Client: The target is an Arc family DNA-binding protein from Klebsiella.

Target sequence: MKGASLIAPFGLRMPEELKDKIAQRAKDNGRSINAEIVQTLEDSLKDKNLNNSIASLSMALDTFKKVESAMTEALEAKDKHIKSITDLAHVQADYIAALKEILKTKFNFDADVFESFEDFSKKVGK

Starting binder: MSKKEKRKEKQKKFMEEHKDDFLEILELEKEQQKKEDKIRKKLDNGDDVDDDEIEEFIKVNKKLTKKLKKFVKALEKVFEN

Predicted structure:
């Protein structure tokens, strides 16, 4: 009804078999051949744009999942790191305690006696 | 001088030479415990532990490992034949 007579014609050559198929489909749809061709092209372009949008959304969802997984792994790594350095500190403390005992029993050196002697000297010297 | 007397003299000389190194290790252990306590208190409160606090704790641990290795290496020489 509207638009067709205001638009400059576009020359298009078609195989007769394709023209006949489009003419029959236009008849079935209650449209002119020109309207059927225009609608078919618009639908095809719309489907391509929709497919591109769906692909973009799927990529974004995959990206969101990857970022979420990376954040979770980073938090778990931080907690694991704190545990590892704490466990190391406890092993070092046990090692130092063993060394202190060796120095006390085999080397006649009691690091705690030096601290106790200092405290003792303060009490006596009052 | 008997074997027993020579060993005791080596042990005495070792402690005279290295006692300050061991006392420094003990001070570093006290510092390590303080840093652990701060981190544990934050974890117990549900607070986030700052990356700088973790790195400072790691630095103390590494310094202790280095000084312990040096001290024990010197200690092993006392027991060599």
């Amino acid at each position: 009804m509207k638009g067709a007579s205001l638009i400059a014609p576009f020359g298009l050559r078609m195989p007769e078999e394709l023209k006949d198929k489009i003419a029959q489909r236009a008849k079935d749809n209650g449209r002119s051949i020109n309207a059927e061709i225009v609608q078919t092209l618009e639908d095809s372009l719309k489907d391509k744009n929709l497919n591109n949008s769906i692909a973009s959304l799927s990529m974004a969802l995959d990206t969101f999942k990857k970022v979420e997984s990376a954040m979770t792994e980073a938090l778990e790594a931080k907690d694991k790191h704190i545990k590892s350095i704490t466990d190391l500190a406890h092993v070092q403390a046990d090692y130092i305690a063993a060394l202190k005992e060796i120095l006390k029993t085999k080397f006649n050196f009691d690091a705690d006696v030096f601290e106790s002697f200092e405290d003792f000297s303060k009490k006596v010297g009052k | 001088m008997s074997k027993k007397e020579k060993r005791k003299e080596k042990q005495k000389k070792f402690m005279e030479e290295h006692k300050d190194d061991f006392l420094e290790i003990l001070e570093l252990e006290k510092e390590q415990q303080k840093k652990e306590d701060k981190i544990r208190k934050k974890l117990d409160n549900g607070d986030d532990v700052d990356d700088d606090e973790i790195e400072e704790f790691i630095k103390v641990n590494k310094k202790l490992t280095k000084k312990l290795k040096k001290f024990v290496k010197a200690l092993e020489k006392v027991f060599e034949n």

Consultant: Every structure and outcome here is a computed prediction, untested by experiment.

Client: Binder L23, in helix 1, grazes target F109 and A111, while I58, in helix 2, rests against target H81 and I85. How does L23M+I58E compare with the starting design?

Consultant: It is predicted to outperform it by far, and becomes the incumbent. M23 nestles among target F109, A111, F114, F117 and F120, and E58 hydrogen-bonds to target H81. Nearby binder residues also reach F117 and F120, although binder K30 loses its salt bridge to target E115. Flexible methionine plausibly suits this aromatic cluster, but the variant cannot separate the two changes.

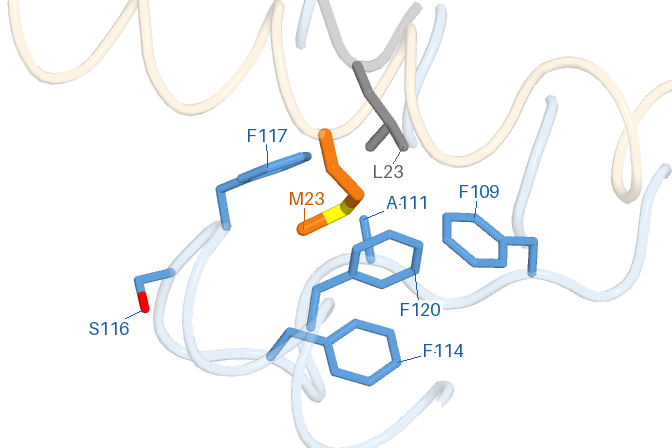
L23M with target F109, A111, F114, F117 and F120; the old side chain is gray, the new one orange and target residues blue. These views use one predicted model apiece and draw its polar contacts as dashes; the discussion ignores those that don't recur across predictions.

Client: Binder V72, in helix 2, touches target Y95 and L99. Is V72T worth synthesizing for tighter binding?

Consultant: Probably not; predicted binding looks unchanged. T72 hydrogen-bonds to target Y95, which may just offset the lost nonpolar contact.

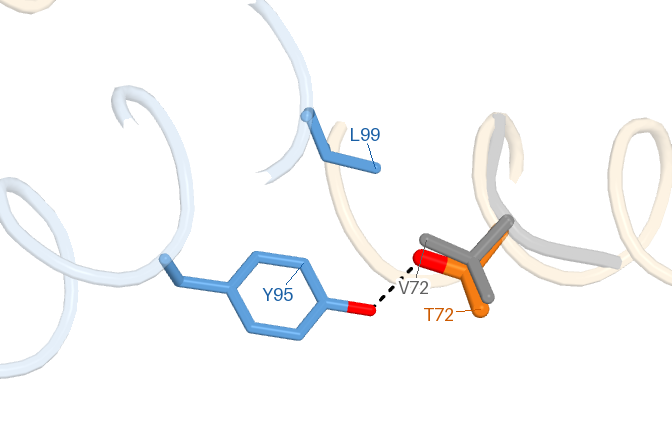
V72T beside target Y95 and L99.

Client: Binder E24, in helix 1, lies against target F117. What does E24W do to affinity?

Consultant: It raises predicted affinity, so W24 joins the incumbent. Its partner is still target F117, but an indole probably makes a better neighbor for that ring than a charged carboxylate does.

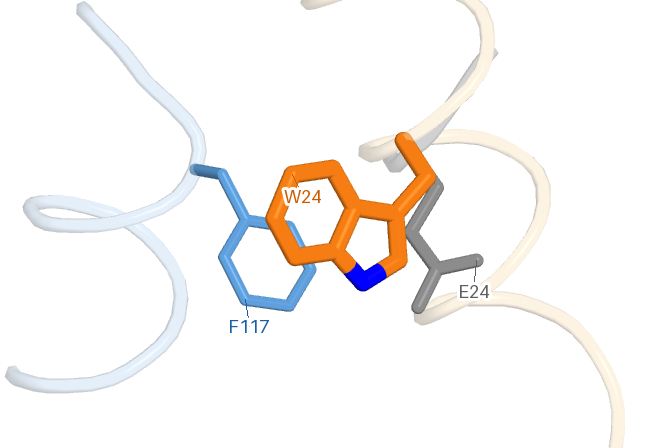
E24W beside target F117.

Client: In helix 1, binder F22 contacts target L99, K100, L103 and A111, and binder M23 occupies the aromatic cluster. Does binding go down after F22W+M23Q?

Consultant: Yes, predicted binding drops sharply. W22 keeps those partners and hydrogen-bonds to the target's A111 backbone. Q23 bonds to the target's E115 backbone but retains only F114 and F120 from the cluster. A polar amide among rings, a bulkier residue 22, or both may cost more than the new bonds return.

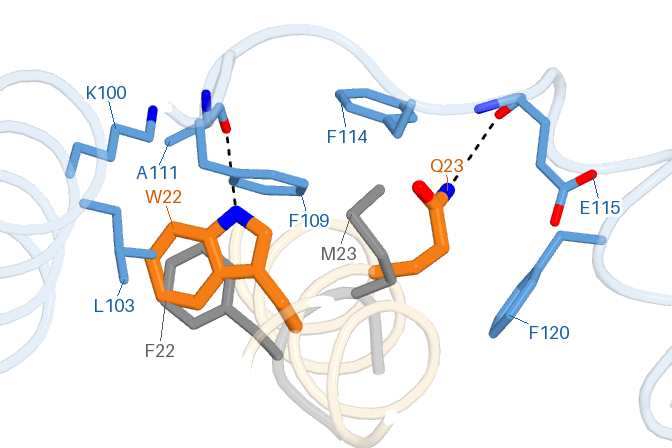
F22W+M23Q with target K100, L103, F109, A111, F114, E115 and F120.

Client: Binder L43, in helix 1, only brushes target I82. Should L43I be considered a gain-of-binding variant?

Consultant: No, it is predicted to be neutral. I43 makes the same glancing contact, so moving the side chain's branch probably matters little.

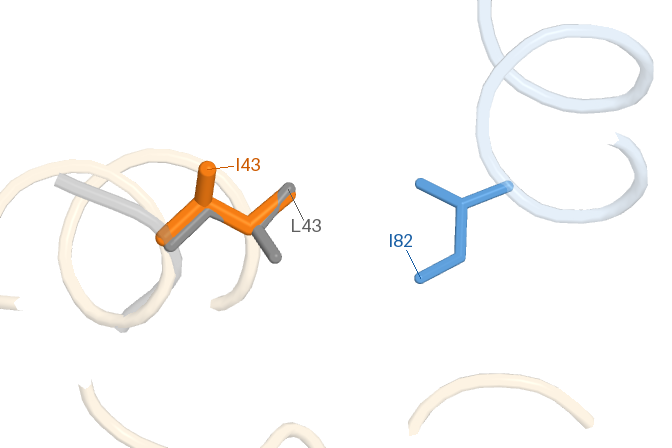
L43I near target I82.

Client: Binder F22 sits against target L99, K100, L103 and A111. How does F22L compare with the incumbent?

Consultant: It falls far short in the predictions. L22 touches only target L103 and F109, and binder M23 loses target F109 and A111. The phenyl ring seems both to fill this space and to help seat its neighbor.

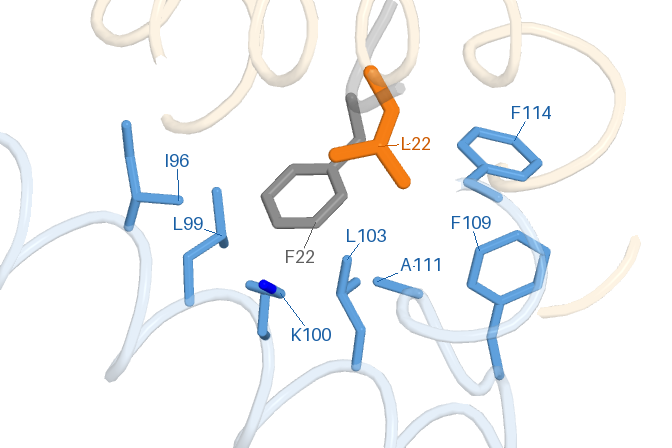
F22L with target L99, K100, L103, F109 and A111.

Client: Binder V78, near the end of helix 2, meets target F107. Is V78I worth making for tighter binding?

Consultant: Probably not; computed binding stays about the same. I78 meets the same ring, and the extra carbon apparently adds little.

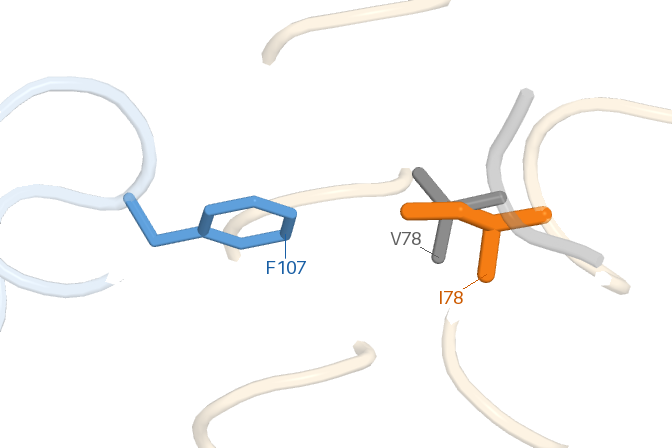
V78I beside target F107.

Client: Binder M23 reaches target F109, A111, F114, F117 and F120. What does M23F do to affinity?

Consultant: It lowers predicted affinity greatly. F23 contacts only target S116 and F117, and binder E27 loses its hydrogen bond to the F117 backbone. Hydrophobicity alone seems insufficient: a rigid ring probably cannot thread between the target's rings as methionine does.

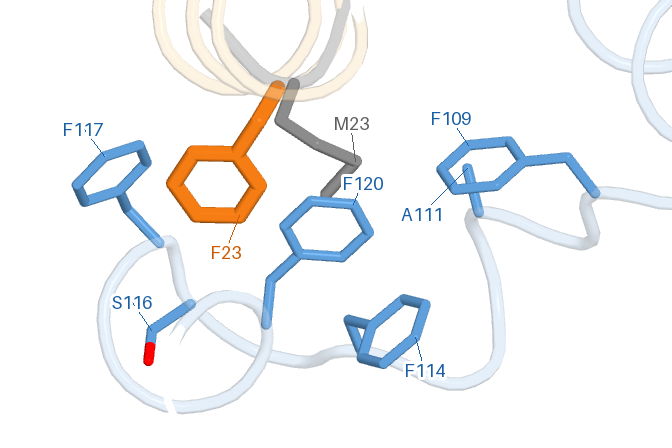
M23F with target F109, A111, F114, S116, F117 and F120.

Client: M23E+L26V changes that same methionine and binder L26, which leans on target K100 from helix 1. Does binding go down?

Consultant: Yes, it is predicted to fall steeply. V26 still touches target K100, but E23 keeps only target F114 and F120, and binder K19, D20 and W24 lose contacts with the cluster. Placing a charge among nonpolar rings is the likely problem, though valine, which favors helices less, may contribute.

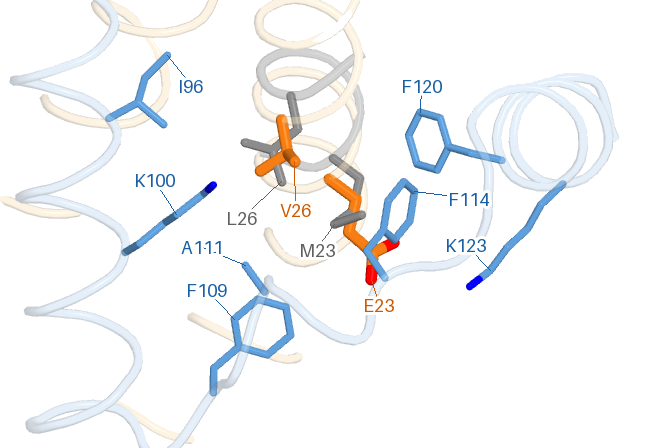
M23E+L26V with target K100, F109, A111, F114 and F120.

Client: In helix 2, binder F71 touches target L103, and binder L75 touches target F107. Is F71L+L75M a gain-of-binding variant?

Consultant: No, it is expected to lose binding. M75 keeps target F107 and adds L99, but L71 has no lasting contact with the target. Losing the ring's reach may be responsible, although neither change is isolated.

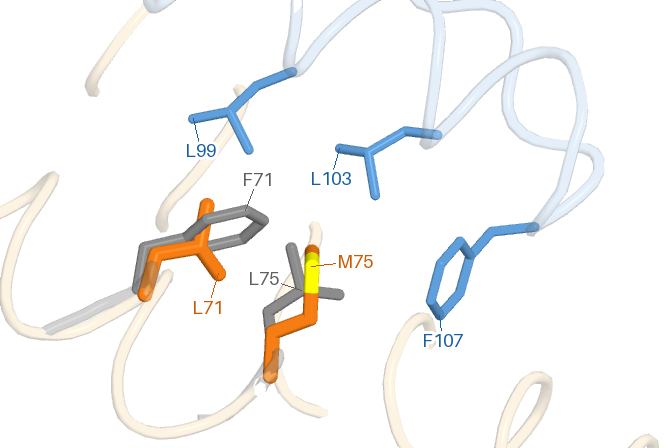
F71L+L75M with target L99, L103 and F107.

Client: Binder R40, in helix 1, has no stable target partner, while binder E58 hydrogen-bonds to target H81. How does R40N+E58R compare with the incumbent?

Consultant: It matches it closely in predicted affinity. N40 also stays unengaged, and R58 gives up the hydrogen bond to lie against target I85. Tolerance of this charge reversal suggests the bond is dispensable, and that M23 supplies most of the earlier gain.

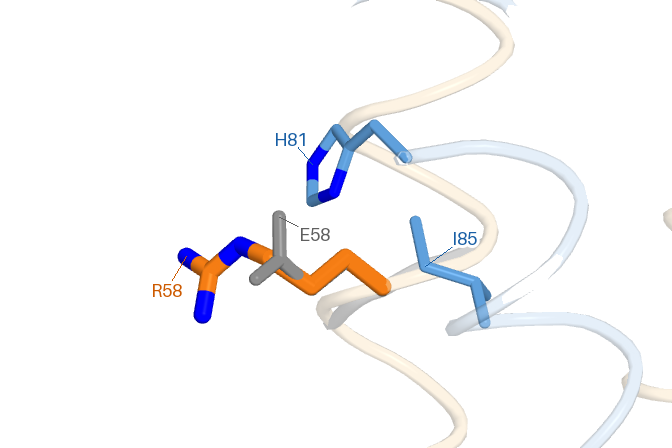
E58R beside target H81 and I85.

Client: Binder Q32, in helix 1, touches target A89 and hydrogen-bonds to Q92; binder L75 rests on target F107. Is Q32W+L75H worth synthesizing?

Consultant: No, it is predicted to bind worse. W32 contacts target A89 and H90 but lacks the bond to Q92, while H75 stays by target F107. Binder N61 also loses its bond to Q92, and binder F57 loses target T86 and A89. Tryptophan may disturb this central network, though the more polar histidine could share the blame.

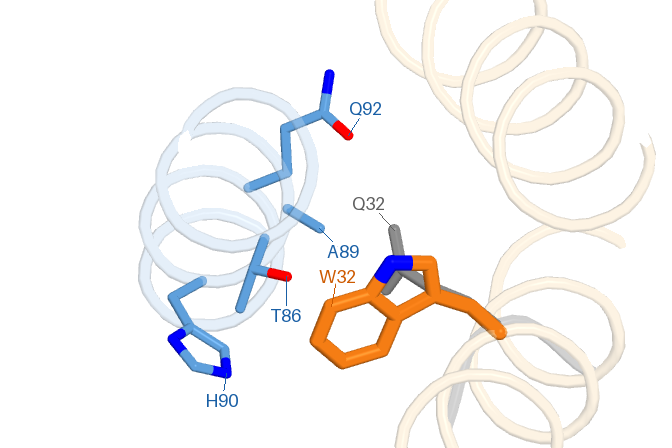
Q32W with target T86, A89, H90 and Q92.

Client: Binder K19, in helix 1, lies along target F109 and F120. What does K19F do to affinity?

Consultant: It lowers modelled affinity. F19 touches the same rings, and binder D20 shifts from target F120 to F117. These contacts offer no clear explanation for the loss.

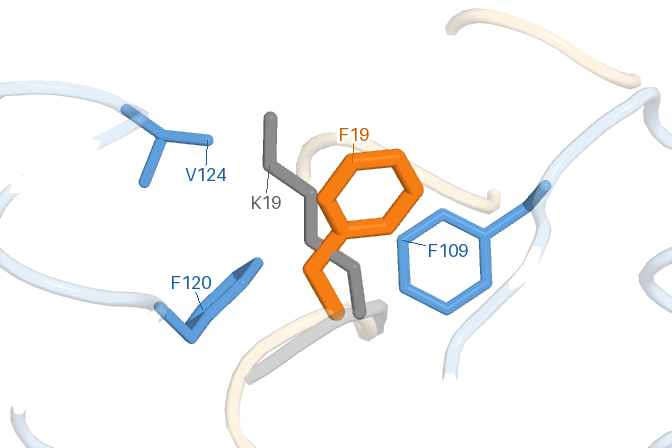
K19F with target F109, F120 and V124.

Client: Binder L75 contacts target F107. Does binding go down after L75Y?

Consultant: No, it is predicted to stay level. Y75 keeps that contact, though binder V72 loses target L99. The site appears to accommodate a larger side chain without rewarding it.

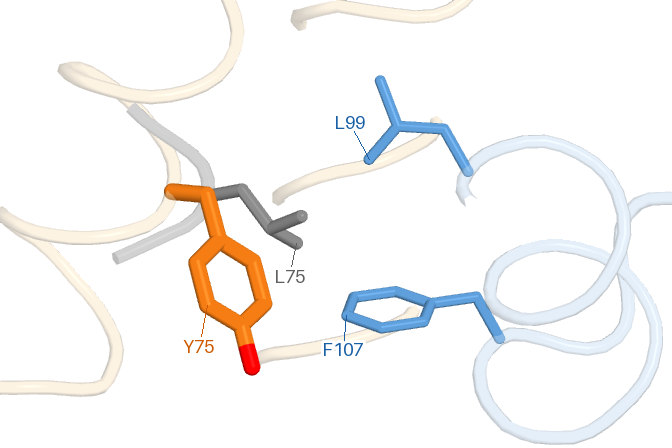
L75Y with target L99 and F107.

Client: Binder L43 hardly reaches target I82. Should L43F count as a gain-of-binding variant?

Consultant: No, the predicted effect is neutral. F43 does settle against target D79, I82 and K83, but this partly charged patch may offer a phenyl ring little benefit.

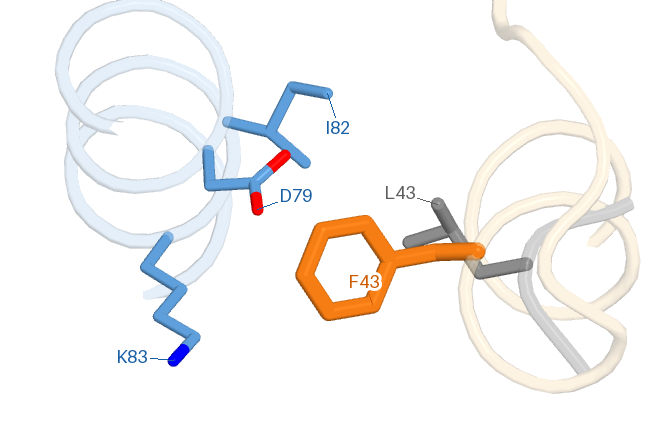
L43F with target D79, I82 and K83.

Client: Binder E36, in helix 1, touches target T86 and hydrogen-bonds to H90; binder L64, in helix 2, meets target Q92. How does E36G+L64Y compare with the incumbent?

Consultant: Its predicted affinity falls far short. G36 merely skims target T86 and loses H90. Y64 adds target I96, and binder R40 forms a salt bridge with target D87, but binder I25, F57 and N61 all lose contacts. Glycine may loosen the helix as well as removing a hydrogen bond, and tyrosine may crowd its neighbors.

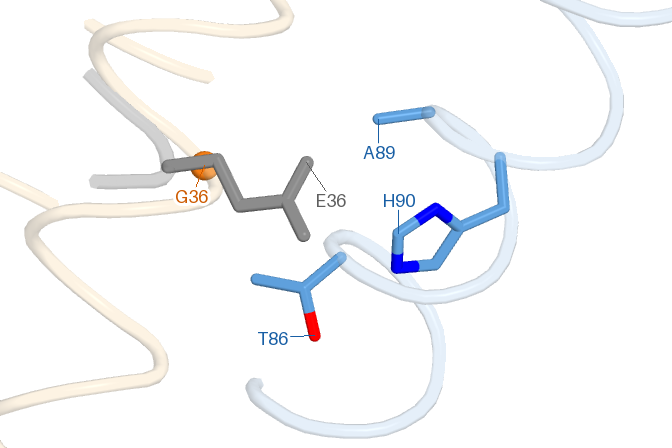
E36G with target T86, A89 and H90.

Client: Binder L68, in helix 2, sits against target Y95 and I96. Is L68M worth making for tighter binding?

Consultant: Probably not; expected binding is about the same. M68 keeps both partners and adds target Q92. Leucine presumably covers this surface well enough already.

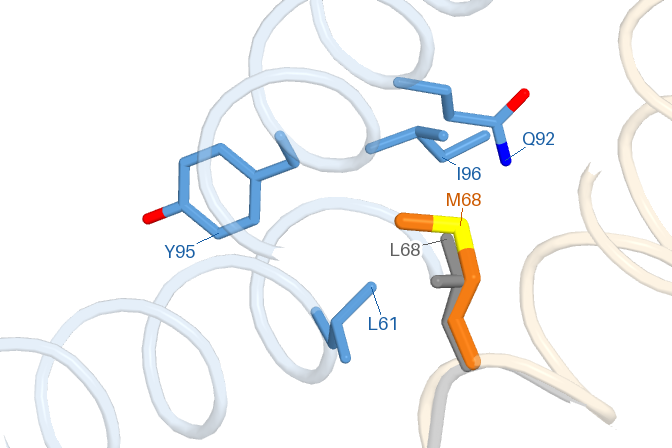
L68M with target Q92, Y95 and I96, the old binder overlaid on the new pose.

Client: Binder E58 hydrogen-bonds to target H81. What does E58D do to affinity?

Consultant: Nothing meaningful; predicted affinity holds steady. The shorter D58 loses that bond and touches target I85, again suggesting that the bond contributes little.

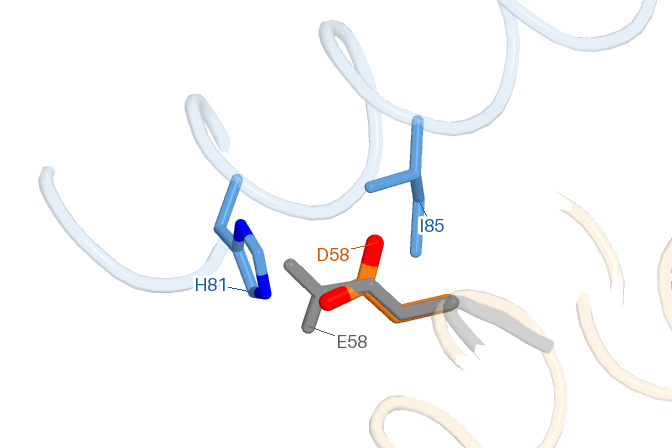
E58D beside target H81 and I85.

Client: Which design comes out best overall?

Consultant: The incumbent, L23M+E24W+I58E. It is predicted to bind far better than the starting design, and its interface is modelled with confidence.

Final binder: MSKKEKRKEKQKKFMEEHKDDFMWILELEKEQQKKEDKIRKKLDNGDDVDDDEIEEFEKVNKKLTKKLKKFVKALEKVFEN

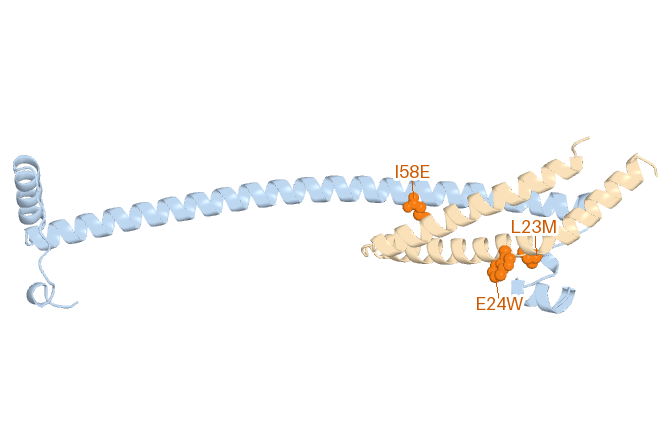
The final complex, with the target pale blue, the binder pale orange and side chains that differ from the start as orange spheres.

Client: What does this target want from a binder?

Consultant: The predictions favor a closely fitted hydrophobic patch on helix 1: phenylalanine at 22 against target L99, K100 and L103, flexible methionine at 23 among target F109, F114, F117 and F120, and tryptophan at 24 against F117. Shape seems to matter as much as hydrophobicity, since F22L and M23F each fare far worse, and K19F also loses ground.

They also favor keeping polar binder Q32 and E36, which hydrogen-bond to target Q92 and H90, and the ring of binder F71 against target L103. That argues against bulk at 32, glycine at 36 and a smaller residue at 71. Polar or charged residues at 23 look unfavorable too, though all these cautions rest on paired changes.

Binder positions 43, 58, 68, 72, 75 and 78 accept some substitutions with no predicted gain, so an extra contact there is not in itself a reason to expect tighter binding.